Nanobody binding to an Actinomadura DUF5753 domain-containing protein

This site on the DUF5753 domain-containing protein from Actinomadura poses a problem of mixed chemistry. Its strands set aromatic rings among serines, histidines and a lysine, while a nearby helix and loop offer small side chains and a methionine. A binder has to cover the nonpolar surfaces without leaving buried polar groups unpaired.

Target sequence: MSAATKTATAKTCPAWCAGDHADSADYRHHQGRGITPTFGLYASISWSEPLTATARAMDAGPKVFFKVGDGSLSLTAQQATDLAEVMEELERDDAAGLLRDMVARIERAS

Starting nanobody: QVQLVETGGGLVQAGGSLRLSCAASGSGFIIERAGWFRQAPGKEREFVATISIGSGKTYYADSVKGRFTISRDNGKNMVYLQMHSLKPEDTAIYYCAALIFERDKGPFPEIYWGQGTQVTVSS

Co-folded model of the target and the binder:
Amino acid sequence: MSAATKTATAKTCPAWCAGDHADSADYRHHQGRGITPTFGLYASISWSEPLTATARAMDAGPKVFFKVGDGSLSLTAQQATDLAEVMEELERDDAAGLLRDMVARIERAS
Amino acid sequence: QVQLVETGGGLVQAGGSLRLSCAASGSGFIIERAGWFRQAPGKEREFVATISIGSGKTYYADSVKGRFTISRDNGKNMVYLQMHSLKPEDTAIYYCAALIFERDKGPFPEIYWGQGTQVTVSS
């Protein structure tokens, strides 16, 4: 699907973006492909690219969307890094590796 | 559904003070960032201040720096705008805005707006 550019200044996709966008009046929503390393864990990267001055003032930047069981969190790269450290201490290397992989992808695209 | 309600607007003389409050109600949401915007008659809505709910970091429009302070109370889902040294040019409808992630709505946030509260600063 080709997403039509709403303005002459729309930004290009981050490298992690899967290319499917859902646009609103204020945002172009980017999402990377989700990763499920084991039962009950999932992560993807998301970013709601601001398209208006209002949205730019409210921009949260890229996030790690992290699901555990029925719960989910939208984490900054720093929060995901901090959580990965906790997961390592708890010997949950699967969760930690997933979080660190998402952070690395965000950092490479910035 | 999330609702934002502003209170604290009113009429005040130049040099006076007001405190605006914004209450977020509903369930199943996380506020990432909140802010205040204002719109005077015949003008475009303009940014006043924002705050990151997690870190507490604040940003202000140049026109209000040193006079206005944004703050939050995360336990009560409240955001405040303390206004001092008010001037007639601060007269506007003030809107609370919040960037909100809702449970069951996936990874993308939306901006929610309050109804606005009138601030009138007389000479």

All structures and changes in binding described here are computed by a model, not measured. Numbering is sequential along each chain and follows no antibody scheme.

At the start, the binder's CDR3 lies across the target's strands, its framework residues Phe37, Phe47 and Trp113 meet the target's helix, and its Glu32 forms a salt bridge with target Lys63. Each candidate is made from, and compared with, the best design so far, called the template.

1. Phe108 to Ile and Ile111 to Val, both in CDR3, decrease predicted affinity sharply. In the template, Phe108 rests on target His29, His30, Gln31 and Ser46, and Ile111 fits against target Tyr27, Ala55 and Met58. The candidate has no reliable binding pose. Both replacements shrink a nonpolar side chain, so lost packing is a plausible cause. The starting design remains the template.

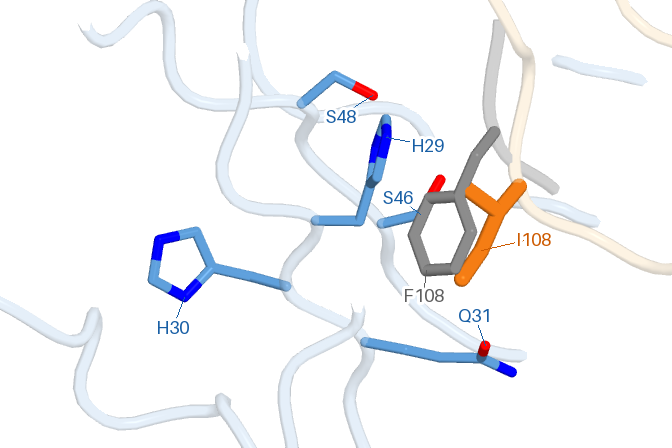
Phe108 to Ile, with the old side chain gray, the new one orange, and target His29, His30, Gln31, Ser46 and Ser48 blue. Dashes in these pictures mark polar contacts in a single prediction; the text counts only contacts that most of the models share.

2. With Phe101 to Leu and Ile111 to Met in CDR3, predicted affinity increases. Position 101 shifts from target Lys63 and Ser74 to Phe65, a natural partner for leucine. The longer, flexible Met111 keeps isoleucine's contacts and also reaches target Thr54. In CDR1, Glu32 gains a hydrogen bond to target Ser74, and Arg33 one to the backbone of target Asp59, although some packing is lost elsewhere. Either replacement could be responsible, and both enter the template.

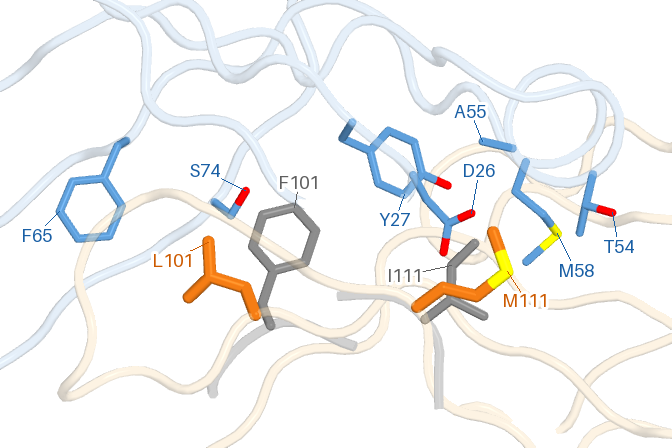
Ile111 to Met and Phe101 to Leu, with target Tyr27, Thr54, Met58 and Phe65.

3. Thr50 to Val and Ser55 to Asp in CDR2, with Arg103 to Glu in CDR3, leave predicted affinity about the same. Val50 settles against target Met58, which threonine only grazes. Position 55 has no lasting contact and position 103 only brushes target Ser72, which may explain why their charge changes are tolerated. The template is kept.

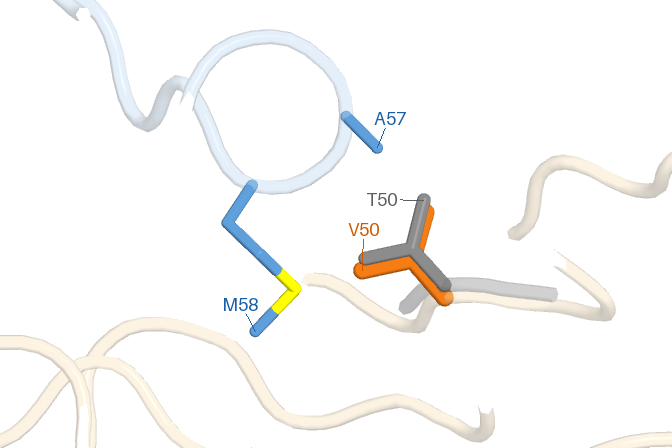
Thr50 to Val beside target Ala57 and Met58.

4. Ile30 to Tyr in CDR1 and Phe108 to Tyr decrease predicted affinity. Tyr30 retains contact with target Ser74 but loses Leu73. Tyr108 keeps the ring's packing against target Ala22, His29 and Gln31 and adds a hydrogen bond to Gln31. The lost nonpolar contact, or the cost of burying a hydroxyl, may outweigh that bond. Neither replacement is retained.

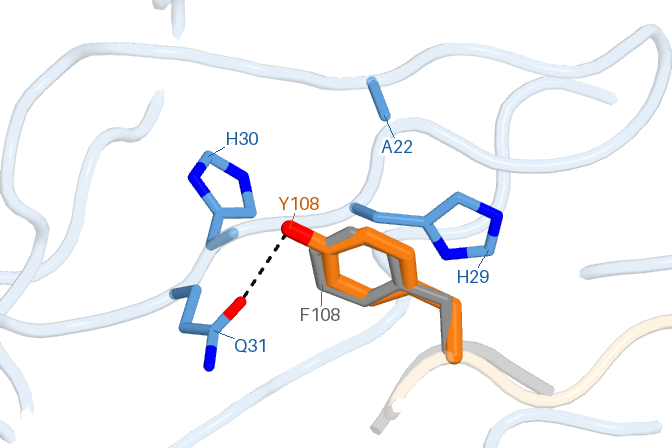
Phe108 to Tyr beside target Ala22, His29, His30 and Gln31.

5. The candidate carrying Arg33 to Tyr and Gly35 to Glu in CDR1, and Leu99 to Arg in CDR3, shows a large decrease in predicted affinity. In the template, Arg33 lies against target Met58 and bonds to the Asp59 backbone, Gly35 skims Met58, and Leu99 meets target Tyr27. The candidate cannot be placed with confidence, possibly because two bulky charged residues crowd a largely nonpolar patch.

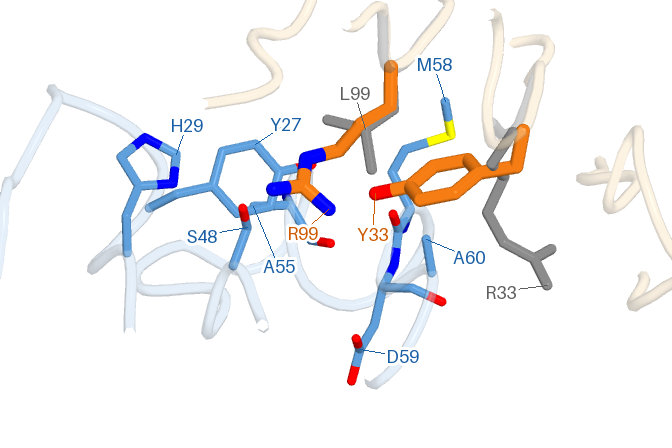
Arg33 to Tyr and Leu99 to Arg, laid onto the template's pose, near target Tyr27, Met58 and Asp59.

6. Pro107 to Asn and Met111 to His decrease predicted affinity steeply. The template's Pro107 sits on target Phe65 and restricts the CDR3 backbone, while Met111 spans target Tyr27, Thr54, Ala55 and Met58. Both new residues are more polar and probably suit these surfaces less well, but there is no dependable pose to inspect.

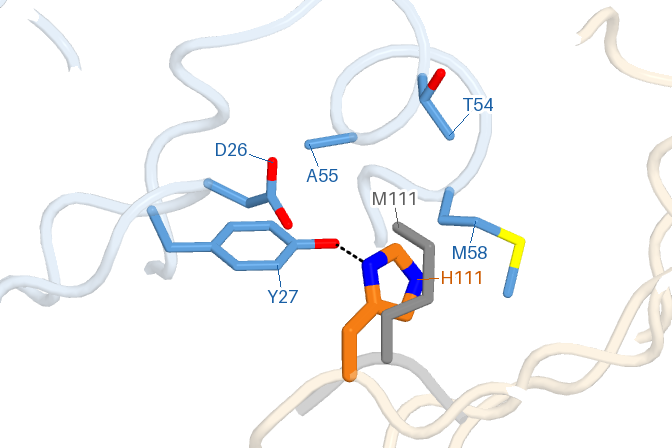
Met111 to His among target Tyr27, Thr54, Ala55 and Met58.

7. When Leu101 to Trp, Pro107 to Trp and Phe108 to Gln are combined, predicted affinity decreases greatly. Position 101 moves from target Phe65 to Lys63, while Trp107 stays on Phe65. Gln108 keeps target His29 but loses Ala22 and Gln31. The binder's Pro109 trades packing on target Ser48 for a backbone bond to His29, and the CDR1 hydrogen bonds to target Ser74 and Asp59 disappear. Two large rings may be displacing the loop just as it loses its aromatic contact at 108.

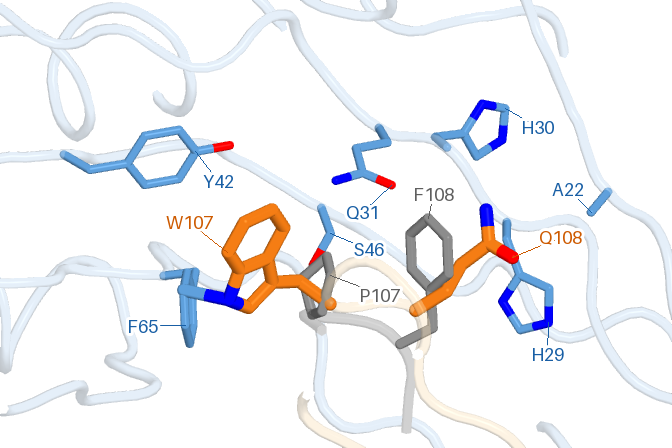
Phe108 to Gln and Pro107 to Trp, with target His29, Gln31, Ser46 and Phe65.

8. Ala98 to Leu and Leu99 to Gly, at the base of CDR3, bring a large decrease in predicted affinity. Ala98 sits at the edge of target Met58, and Leu99 leans on target Tyr27. No convincing complex emerges. Glycine removes a packing side chain and may loosen the loop, and leucine may be too bulky at 98.

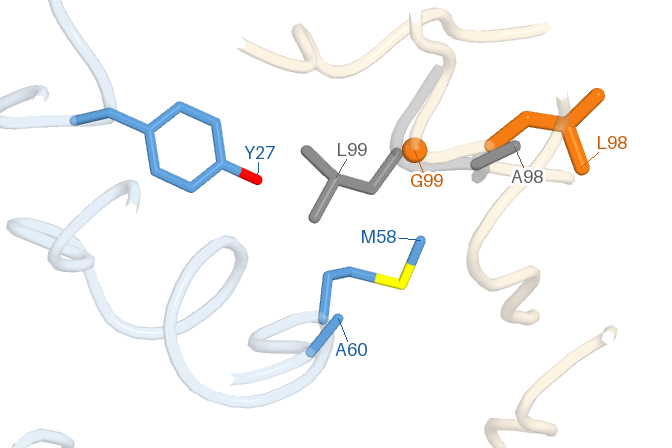
Leu99 to Gly and Ala98 to Leu near target Tyr27, Met58 and Ala60.

9. After Leu99 to Met and Arg103 to Glu, predicted affinity is essentially unchanged. Met99 keeps target Tyr27 and adds Met58, suggesting that another nonpolar chain can serve here, and Glu103 remains marginal to target Ser72. However, binder Arg33 loses its bond to target Asp59, and binder Met111 loses target Thr54. The template from candidate 2 stands.

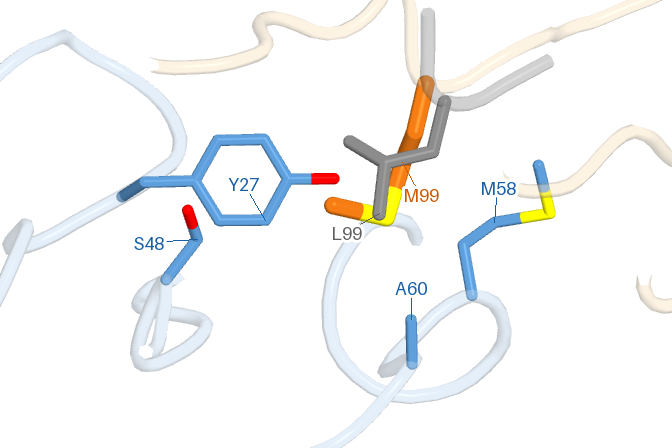
Leu99 to Met beside target Tyr27, Ser48, Met58 and Ala60.

10. Leu99 to Ile, Pro107 to Thr and Glu110 to Ser decrease predicted affinity sharply. Positions 99 and 107 normally cover target Tyr27 and Phe65, while Glu110, also in CDR3, hydrogen-bonds to target Ser24 and His29. Serine is probably too short to keep those bonds, and threonine lacks proline's rigidity. With no trustworthy pose, the cause stays uncertain.

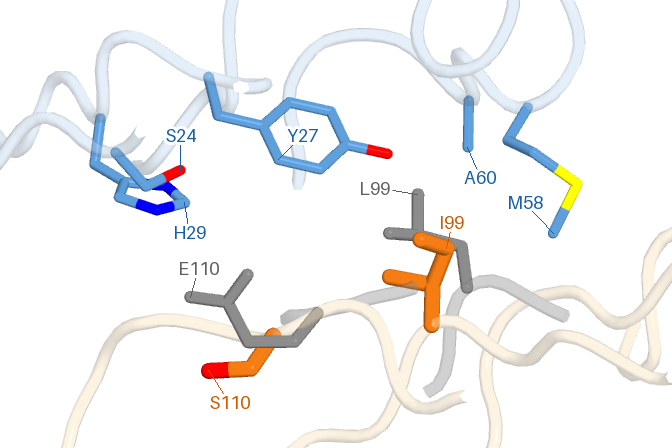
Leu99 to Ile and Glu110 to Ser, with target Ser24, Tyr27, His29 and Met58.

11. With Leu99 to Arg, Arg103 to Tyr and Pro109 to His, predicted affinity decreases. Arg99 swaps packing on target Tyr27 for hydrogen bonds to Tyr27 and the Met58 backbone, and also lies against Met58. Tyr103 rests on target Ser72. His109 replaces proline's packing on target Ser48 with a backbone hydrogen bond and reaches target Lys63. The CDR1 bonds to target Ser74 and Asp59 are lost, and the new contacts may not repay the cost of stripping water from Arg99.

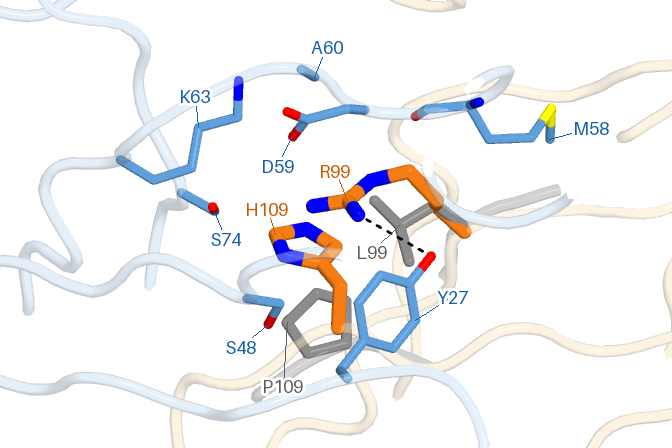
Leu99 to Arg and Pro109 to His, with target Tyr27, Ser48, Met58 and Lys63.

12. Leu99 to Lys and Pro107 to Ser decrease predicted affinity. Lys99 still meets target Tyr27, but Ser107 gives up target Phe65 and finds no stable partner. Binder Pro109 comes away from target Ser48, and the same CDR1 bonds are lost. A looser loop, a charge near nonpolar surface, or both could be at fault.

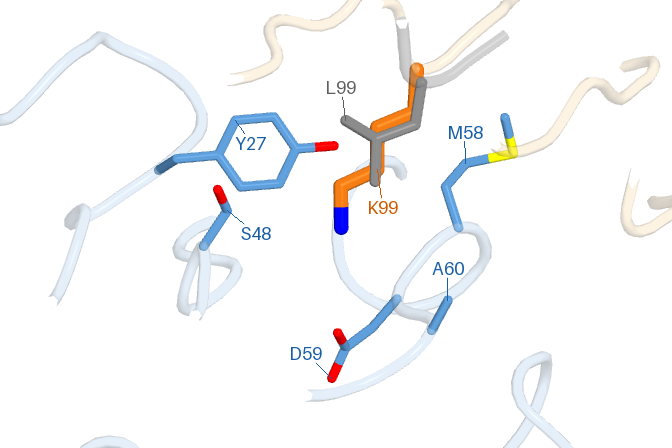
Leu99 to Lys near target Tyr27, Ser48 and Met58.

13. Ala34 to Thr in CDR1, Gly54 to Phe in CDR2 and Leu99 to Ile hold predicted affinity roughly level. Positions 34 and 54 remain at the fringes of target Met58 and Gln79, respectively. Ile99 covers target Met58 instead of Tyr27, and binder Met111 also loses Tyr27. Since isoleucine is tolerated here, the replacements at 107 and 110 are the likelier cause of the loss in candidate 10. The template does not change.

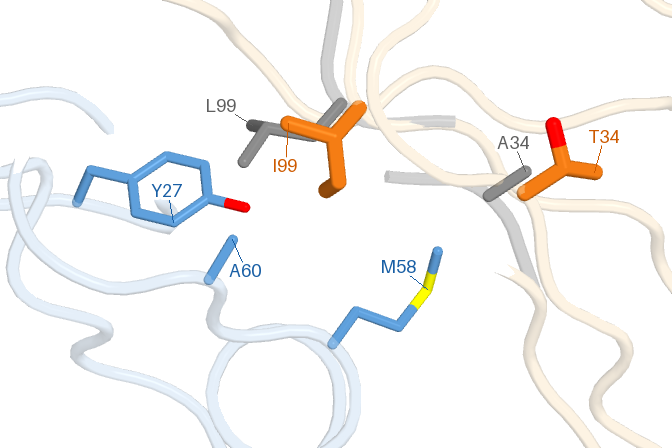
Leu99 to Ile and Ala34 to Thr beside target Tyr27, Met58 and Ala60.

14. For Ala34 to Val, Leu99 to Glu and Glu110 to Ser, predicted affinity decreases steeply. No reliable pose is found. Ala34 has only a glancing contact with target Met58, so suspicion falls more on placing a carboxylate where leucine covers target Tyr27, and on removing the one that bonds to target Ser24 and His29.

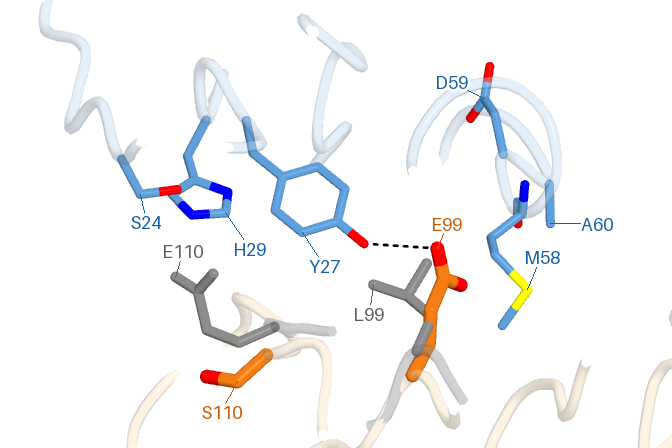
Leu99 to Glu and Glu110 to Ser, with target Ser24, Tyr27, His29 and Asp59.

15. Leu99 to Met and Pro109 to Ser make no appreciable difference to predicted affinity. Met99 again covers target Tyr27 and Met58. Ser109 exchanges packing on target Ser48 for a backbone hydrogen bond and also bonds to target Lys63, while binder Pro107 and Phe108 regain target Ser46. The added bonds may do little more than replace bonds to water, and the candidate is not adopted.

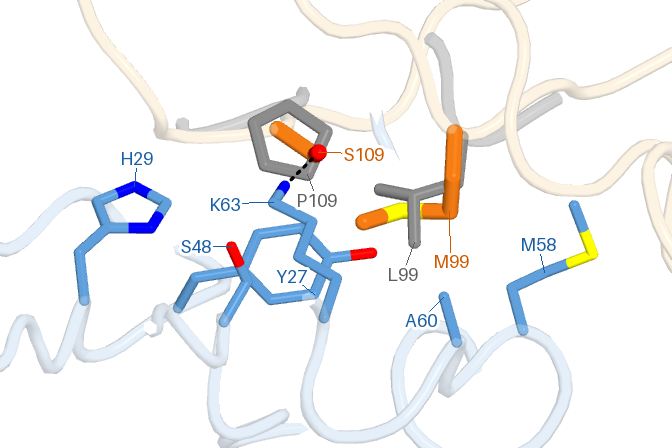
Pro109 to Ser and Leu99 to Met, with target Tyr27, Ser48, Met58 and Lys63.

16. Glu32 to Asp, Arg103 to Glu and Pro109 to His increase predicted affinity greatly. The shorter Asp32 keeps the salt bridge to target Lys63, loses the bond to Ser74 and gains contact with Ala60. His109 bonds through its backbone to target Ser48 and lies against the same Ala60 and Lys63. Glu103 has no steady partner, while binder Leu99 gains target Met58 and Asp59. Glu103 appears in two neutral candidates and His109 in a losing one, so the gain plausibly comes from Asp32, from His109 with Leu99 intact, or from their joint fit around the lysine. All three enter the template.

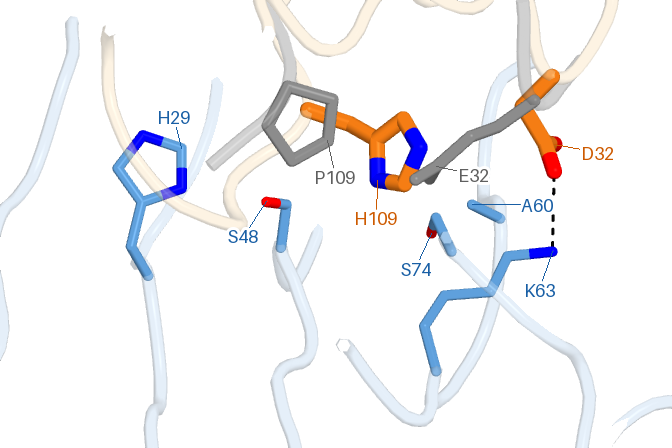
Pro109 to His and Glu32 to Asp, with target Ser48, Ala60, Lys63 and Ser74.

17. With Ser55 to Asp and Ala98 to Asn, predicted affinity increases. Position 55 still makes no lasting contact, and Asn98, like alanine, only grazes target Met58, so the contacts do not explain the gain. Both replacements are carried forward.

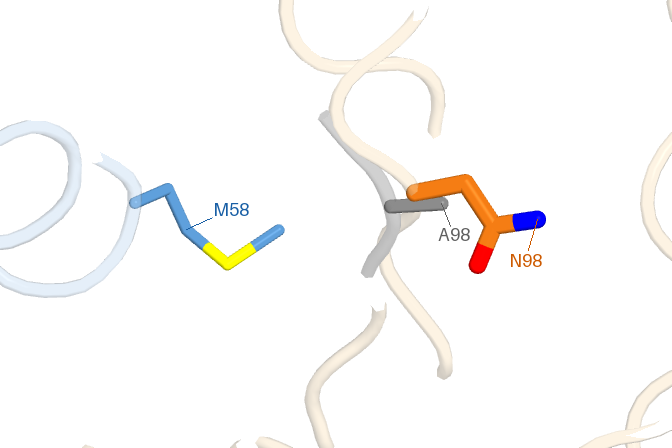
Ala98 to Asn beside target Met58.

The best design overall is candidate 17, with predicted affinity far above that of the start. It carries Glu32 to Asp, Ser55 to Asp, Ala98 to Asn, Phe101 to Leu, Arg103 to Glu, Pro109 to His and Ile111 to Met.

Final sequence: QVQLVETGGGLVQAGGSLRLSCAASGSGFIIDRAGWFRQAPGKEREFVATISIGDGKTYYADSVKGRFTISRDNGKNMVYLQMHSLKPEDTAIYYCANLILEEDKGPFHEMYWGQGTQVTVSS

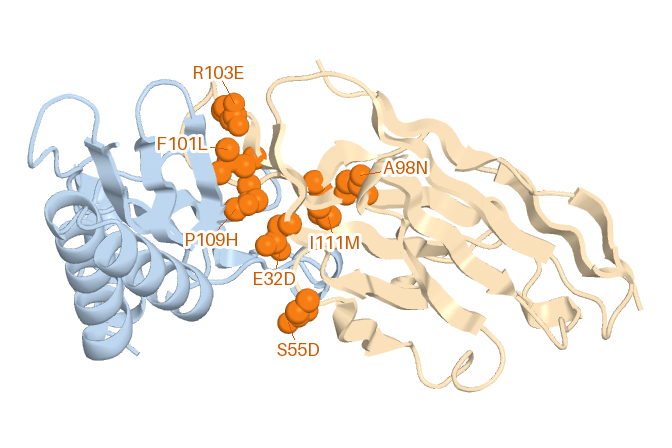
The final complex, with the target pale blue, the binder pale orange and the side chains that differ from the start as orange spheres.

Although every replacement is tested alongside others, a pattern emerges. The predictions favor nonpolar cover over target Tyr27, Met58 and the adjoining helix, supplied by binder Met111, leucine or a similar side chain at 99, and the framework aromatics Phe37, Phe47 and Trp113, which are never varied. On the strands, they favor binder Leu101 and Pro107 against target Phe65, and binder Phe108 against target His29 and Gln31. The preferred polar partners are binder Asp32 and His109 around target Lys63, a backbone bond from 109 to target Ser48, and binder Glu110 toward target Ser24 and His29. Peripheral binder positions 55 and 103 accept negative charge. The binder changes to avoid, each seen only where predicted affinity decreases, include a charged residue or glycine at 99, valine or histidine at 111, and the loss of Pro107, Phe108 or Glu110.